Engineer: One residue stands out on this target: a tryptophan on a helix, at the edge of a greasy pocket. What is the protein, and what sits against it?

Analyst: The target is a nuclear transport factor 2 family protein from Planctomycetota, and the binder is an 86-residue minibinder. Every structure and outcome here is computed: binding is judged from modelled complexes and not measured.

Engineer: Here are both sequences.
Target: MSTVTRRRWSLAAILCLGLLAAVSARGQSAADDAREQEVRDLIDRYFRTWSAQDIDRYGQCFAPQAVVQLVDAKGGLTTMPLGPFLRSQQEAQRRATAPMTETPESIAIRFDAKLAHALVYWKLVDGPRTEYGYDHFTFVRQDGKWRIAHLVFYAVSEAKPG
Starting binder: ERYLSIFDAQGRAADSSVFKEGMARFESALEEAGREFAERGASFSDRFRFYYAAERFIYSFSIGDEEGLRATFEEARRTYSDILAS

Predicted starting complex, target first:
Amino acid sequence: MSTVTRRRWSLAAILCLGLLAAVSARGQSAADDAREQEVRDLIDRYFRTWSAQDIDRYGQCFAPQAVVQLVDAKGGLTTMPLGPFLRSQQEAQRRATAPMTETPESIAIRFDAKLAHALVYWKLVDGPRTEYGYDHFTFVRQDGKWRIAHLVFYAVSEAKPG
Amino acid sequence: ERYLSIFDAQGRAADSSVFKEGMARFESALEEAGREFAERGASFSDRFRFYYAAERFIYSFSIGDEEGLRATFEEARRTYSDILAS
């Protein structure tokens, strides 16, 4: 008598808890998927506008207060605000003799209570050359939009034979 | 050379009139470097390292960062020389 009653209540309780957990996980997963997709779309726009040499739209991926840092070959860290960084990109692109395409090869996104972070492994095709590197992004949400607040990057060039 | 005309003997920025002429010469040197890089088929990475250092130099000057001026000048000069040597 008692074992059958306990099993019936236990199964009902398990099913009810399972349903509540599934609904909550589905709601949380949908919200997580949506904001992850927004950040992926921003990252795609970052690379697409760069490849198109559209420095104005490339710059719109950033918050105006953004800071950019480059890690040099010796591990030194250099810093500049957005404006000088965009000019450096524009000047380096201006005399290209072949199409250049930079694409994200892998993207890992994480969120916390306020920010997003992405680690992007990118590939640059520069005429007959192929180069790789890493972008570390910190994103902020401003006026309903994700924007790049901080970029730390470096190239992982194939070492030139000495 | 032209790059050096922006600084006085103590490595500080020249006065306003010397600075304007020095910046015009610096910009002309950047254009000449760009043509040389294109003729040599320099990679984007090489051109970027040079222009990144050049823009850091201009920015360091605009905010009065004397240590940054020296560092970015040397970085740009070394990058330019490395590209031409390759």

Analyst: The tryptophan is target W50. In the starting model, binder F44 packs against it and against target A92, M100 and L124. F44 opens the binder's second helix, which carries most of the interface. Further along, binder E55 forms a salt bridge with target R87. From the first helix, binder E31 pairs with target R94 and R95. Binder G41 and S43, in the loop between the helices, touch target R129.

Engineer: The starting design is the first baseline. Take E27D/E55G, one mutation on each helix. True or false: the double mutant favors binding to the target?

Analyst: False; predicted binding is about unchanged, so the baseline stays. Binder E27 has no steady contact, while D27 forms a salt bridge with target R87. E55 makes that same bridge and packs on target P84, R87 and S88; G55 has no side chain to do either. Perhaps the bridge gained at 27 offsets the one lost at 55.

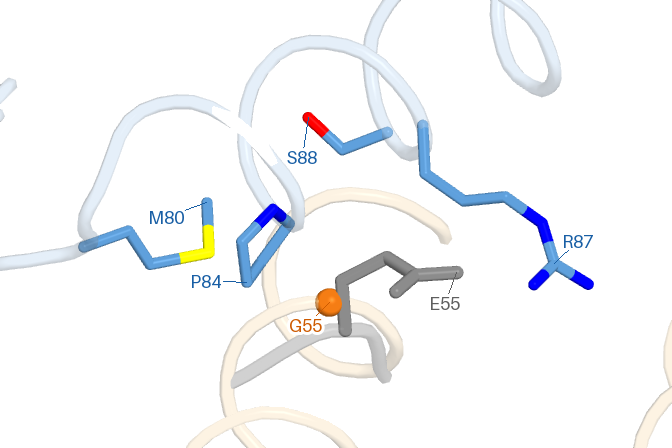
Close-up of E55G, with the old side chain in gray, the new one in orange, and target residues M80, P84, R87 and S88 in blue. Only one of the repeated predictions is pictured each time, with dashes for its possible hydrogen bonds; the text counts only contacts that most of the models share.

Engineer: Next is F44H/E55F, both on helix 2. How does this mutant compare with the baseline?

Analyst: It is predicted to bind far worse, and the baseline stands. The model finds no reliable placement for the mutant, so there are no new contacts to read. What is at stake is clear: F44 fills the pocket by target W50, and E55 pairs with target R87. Histidine is more polar than phenylalanine, and F55 has no charge to offer R87, so either change could hurt.

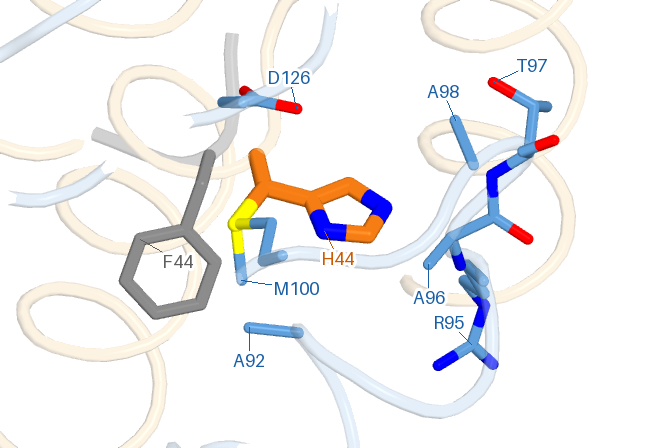
Close-up of F44H with target residues A92, R95, A96, T97, A98, M100 and D126.

Engineer: Now E31D/S45A/Y52N, the first on helix 1 and the others on helix 2. Is the target bound less tightly?

Analyst: No, more tightly, by prediction, and this mutant becomes the baseline. D31 keeps the salt bridge with target R95 but gives up R94. A45 bonds to target E131 through its backbone, where S45 did so with its side chain. Y52 packs on target L70, T78 and M80 and hydrogen-bonds to T78; N52 keeps M80 and bonds to S88 instead. The binder also shifts, bringing E27 into a salt bridge with target R95. With three mutations and a new pose, no single one earns the credit.

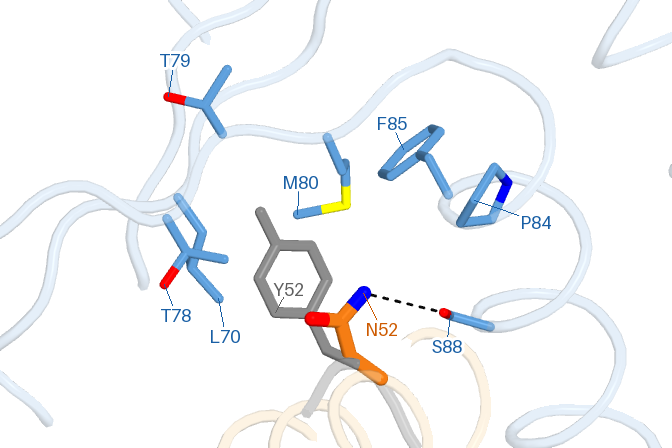
Close-up of Y52N with target residues L70, T78, T79, M80, P84, F85 and S88.

Engineer: R47L/E55D/Y59R, all on helix 2. Good or bad for binding?

Analyst: Bad, and by a wide margin in the predictions; the baseline stays. Again no trustworthy pose emerges. In the baseline, R47 forms a salt bridge with target D126, E55 one with target R87, and Y59 packs on target P81 and P84. L47 cannot pair with D126, which may be part of the loss, but the three changes can't be separated.

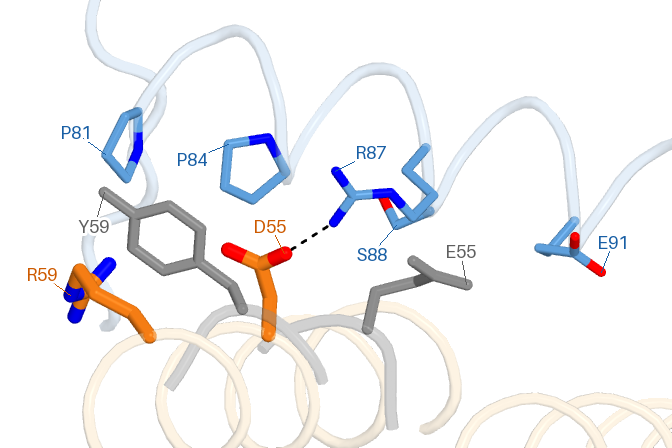
Close-up of E55D and Y59R with target residues P81, P84, R87, S88 and E91.

Engineer: E27Q/F44N touches both helices. Does it weaken or strengthen the association?

Analyst: It weakens it, the predictions say, so the baseline holds. E27 has salt bridges with target R94 and R95; neutral Q27 only grazes R95. F44 leaves W50 and L124, and N44 instead hydrogen-bonds to target T97 and to the backbone of T97 and A98. The pose moves, and binder R47 loses target D126. A likely reason is that new polar bonds don't repay the lost charge pairs and greasy packing.

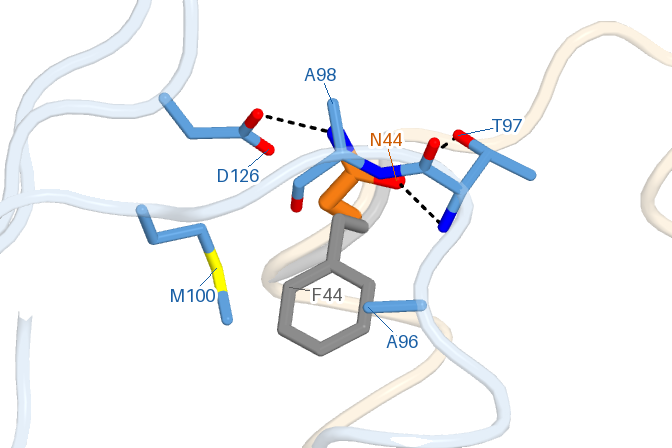
Close-up of F44N, the old binder laid onto the new pose, with target residues A96, T97, A98, M100 and D126.

Engineer: E27D/F48N, then. True or false: relative to the baseline, it favors binding?

Analyst: True, as predicted, and it becomes the baseline. D27 sits near target E91, a like charge, and in this model lacks the bridges E27 made to R94 and R95. F48, on helix 2, packs on target L70, F85, S88, Q89 and F153; N48 swaps all that for a hydrogen bond to Q89. On paper that looks like a loss, so the contacts don't explain the gain.

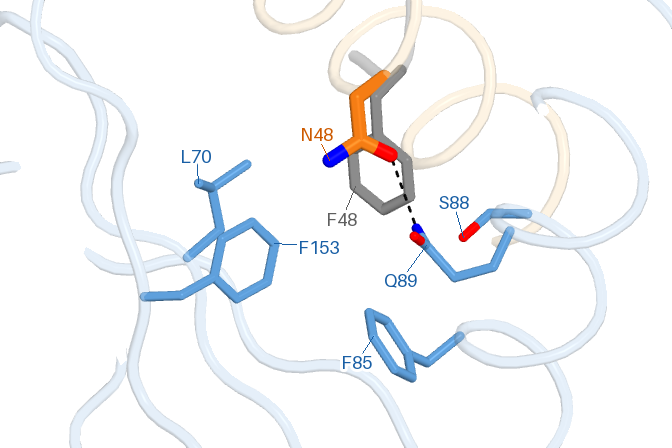
Close-up of F48N with target residues L70, F85, S88, Q89 and F153.

Engineer: R40K/R56L pairs the end of helix 1 with helix 2. How does it compare with the baseline?

Analyst: It is predicted to bind better and is carried forward. Residue 40 has no steady target contact as arginine or as lysine. R56 packs on target T78 and M80, while L56 keeps only M80. Leucine is a natural partner for methionine, since both are greasy, and that may help.

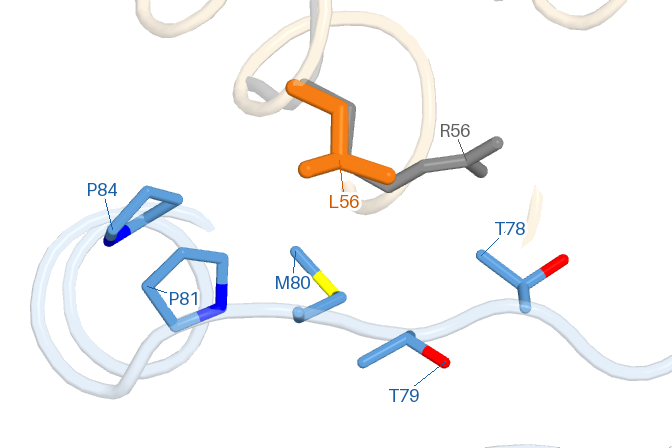
Close-up of R56L with target residues T78, T79, M80, P81 and P84.

Engineer: Y51Q/N52L/E55Y changes three helix 2 residues. Is the target held less tightly?

Analyst: Yes, less tightly in the predictions; the baseline is kept. Y51 packs on target A92 and R95, and Q51 keeps only A92. L52 gains packing on target L70 and F85 but loses the hydrogen bond to S88. Y55 still packs by R87 and bonds to R95, yet its salt bridge with R87 is gone. Losing that charge pair is a plausible cost, though the three changes are tangled.

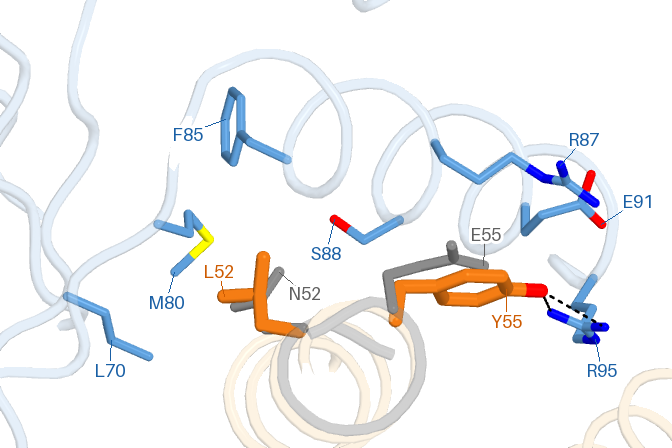
Close-up of E55Y and N52L with target residues L70, M80, F85, R87, S88, E91 and R95.

Engineer: D27F/E55R, one on each helix. Good or bad?

Analyst: Bad, with a large predicted drop, so the baseline remains. The model has no dependable pose. E55 is the acid facing target R87, and R55 would set positive against positive; repulsion is a fair suspicion. F27 also removes an acid from the region near target R94 and R95.

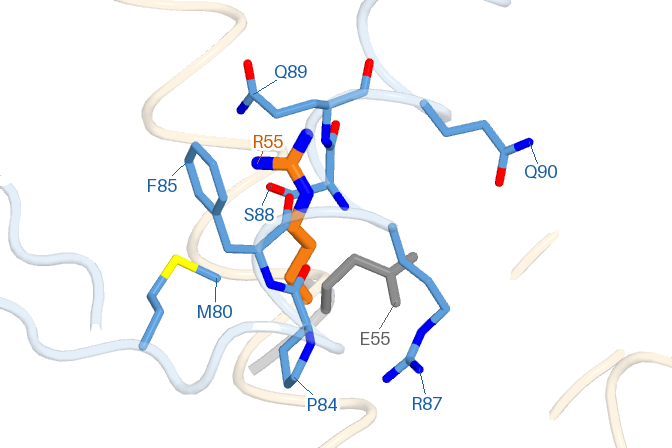
Close-up of E55R, the mutant laid onto the earlier design's pose, with target residues M80, P84, F85, R87, S88, Q89 and Q90.

Engineer: L30E/A38R/G41A covers helix 1 and the loop. Does it weaken or strengthen binding?

Analyst: It weakens it greatly, by prediction, and is dropped. L30 packs on target R95 and bonds to it through its backbone; E30 has no steady contact. G41's backbone bond to target R129 disappears with A41, and R38 only skims R95. Binder D31 loses its bridge to R95 too. The result fits this broad loss of contacts, but not one culprit.

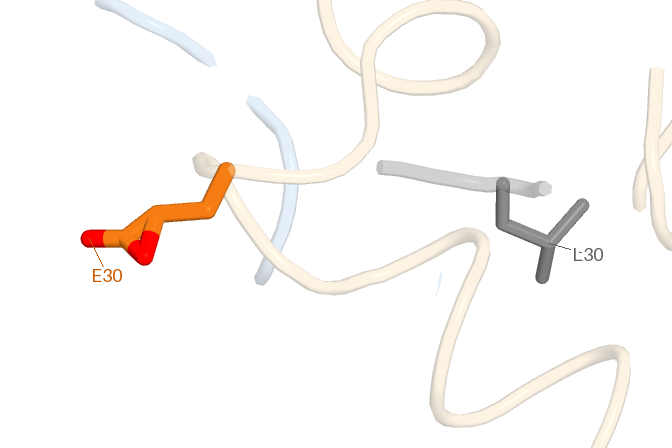
Close-up of L30E, the old binder laid onto the new pose, with no target residue close enough to be drawn.

Engineer: A45V/N48Y enlarges two helix 2 side chains. True or false: it favors binding?

Analyst: False; it is expected to disfavor binding strongly, and the baseline stays. V45 packs on target E131 and A155 but loses the backbone bond to E131. Y48 packs on target L70 and F153 and gives up the bond to Q89. Extra bulk may fit poorly here, though which position matters more is open.

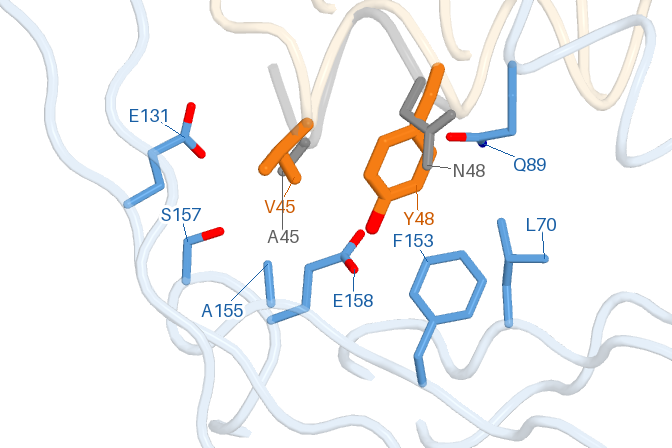
Close-up of N48Y and A45V with target residues L70, Q89, E131, F153, A155, S157 and E158.

Engineer: A42E/E55L joins a loop mutation to one on helix 2. How does it compare?

Analyst: It is predicted to bind worse, so nothing carries over. Residue 42 merely brushes target R129 before and after. L55 still packs on target R87 and S88, but without E55's salt bridge to R87. That suggests the charge counts for more than the packing.

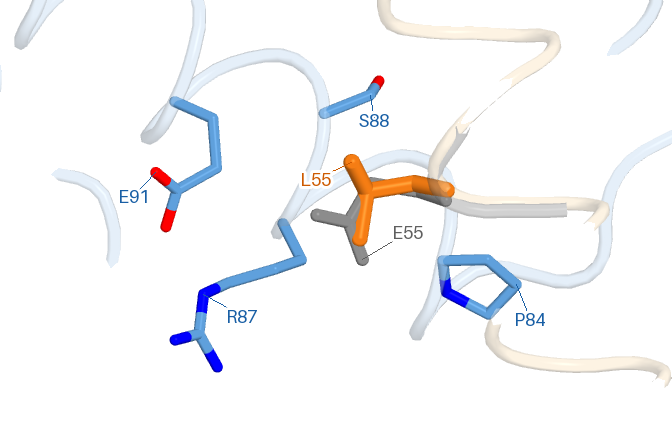
Close-up of E55L with target residues P84, R87, S88 and E91.

Engineer: F44Q/N52M returns to the pocket. Is the target bound less tightly?

Analyst: No, about equally tightly, as modelled, and the baseline is unchanged. Q44 keeps target M100, L124 and the backbone bond to E131, but loses W50 and A92. M52 loses the S88 bond and packs more widely, on target L70, M80, F85, S88 and F153. That added greasy contact may make up for what F44 gave.

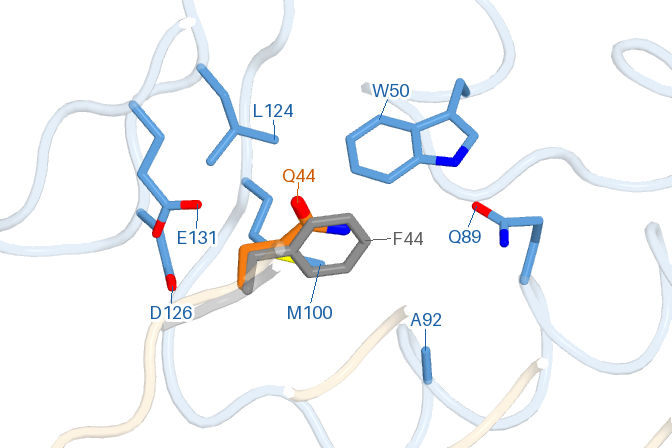
Close-up of F44Q with target residues W50, Q89, A92, M100, L124, D126 and E131.

Engineer: D31E/Y51R/N52S. Good or bad?

Analyst: Bad, and far worse in the predictions; the baseline holds. Oddly, E31 bridges both target R94 and R95, and R51 gains a salt bridge with target E91. Against that, Y51's packing on A92 and R95 goes, S52 loses the S88 bond, and binder L30 loses R95. The contacts alone don't account for so large a drop.

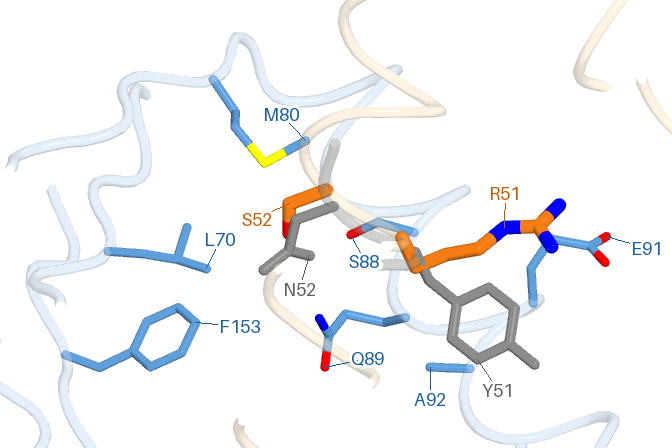
Close-up of Y51R and N52S with target residues L70, M80, S88, Q89, E91, A92 and F153.

Engineer: K20E/R49K, one on each helix. Weaker or stronger?

Analyst: Stronger, by prediction, and it becomes the baseline. Residue 20 has no steady target contact either way. R49 forms a salt bridge with target E158; K49 gives that up and packs on target L70. Nothing in these contacts clearly explains the gain.

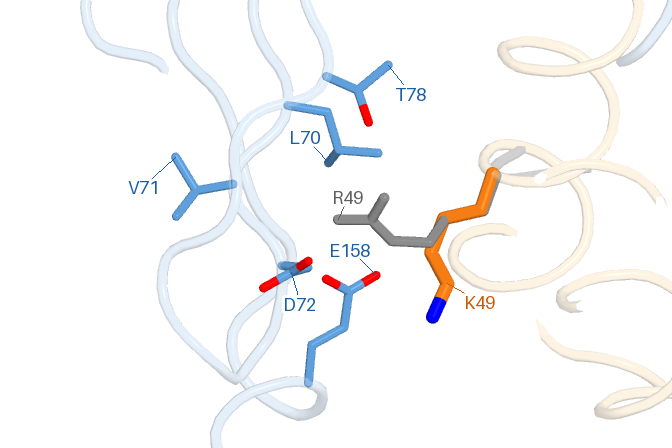
Close-up of R49K with target residues L70, V71, D72, T78 and E158.

Engineer: D31W/Y51E/E55Q. True or false: it favors binding?

Analyst: False; it is predicted to disfavor binding, and the baseline stays. W31 packs on target R94 and R95 but loses D31's salt bridge with R95. E51 gains a bridge to R95, and Q55 keeps only a hydrogen bond to R87. Neutral side chains replacing acids at 31 and 55 may be the cost.

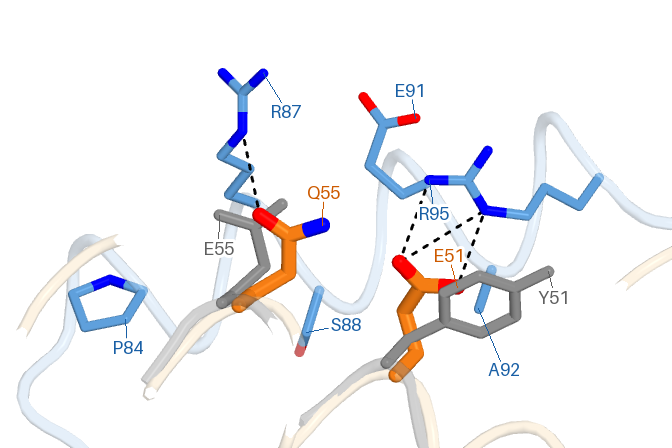
Close-up of E55Q and Y51E with target residues P84, R87, S88, E91, A92 and R95.

Engineer: So which design comes out on top?

Analyst: The K20E/R49K mutant, with everything carried into it, is the overall best, and it is predicted to bind far better than the start.
Best design: ERYLSIFDAQGRAADSSVFEEGMARFDSALDEAGREFAEKGASFADRNKFYNAAELFIYSFSIGDEEGLRATFEEARRTYSDILAS

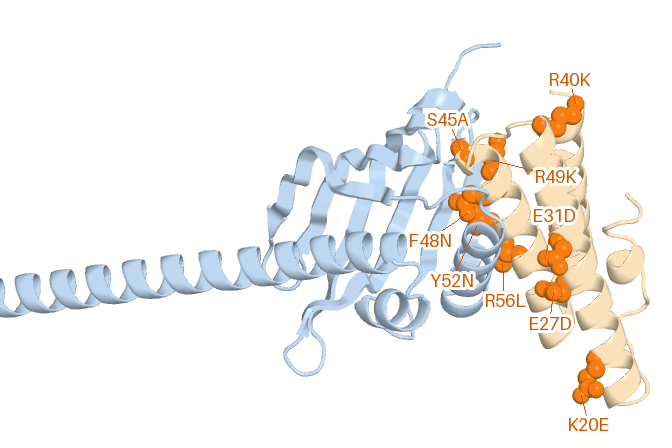
The whole final complex, target in pale blue and binder in pale orange, with side chains that differ from the start as orange spheres.

Engineer: What does this target want from a binder?

Analyst: The predictions favor acids facing its arginines: glutamate at 55 for R87, and aspartate at 27 and 31 near R94 and R95. No replacement at 55 improves on glutamate, though each came with other changes. The pocket by W50 favors phenylalanine at 44; histidine and asparagine appear in losing mutants, while glutamine breaks even alongside N52M.

Y51 is best left as a tyrosine on A92 and R95. Asparagine serves at 48 and 52, bonding to Q89 and S88, though methionine at 52 may be tolerated. Alanine suits 45, leucine suits 56 against M80, and R47 is worth keeping for D126. L30 and G41 also look worth keeping, for R95 and R129.

What to avoid is a positive charge facing R87, added bulk at 45 and 48, and trading an acid for mere packing. Most of these mutations were tested in company, so each lesson is a lean, not a proof.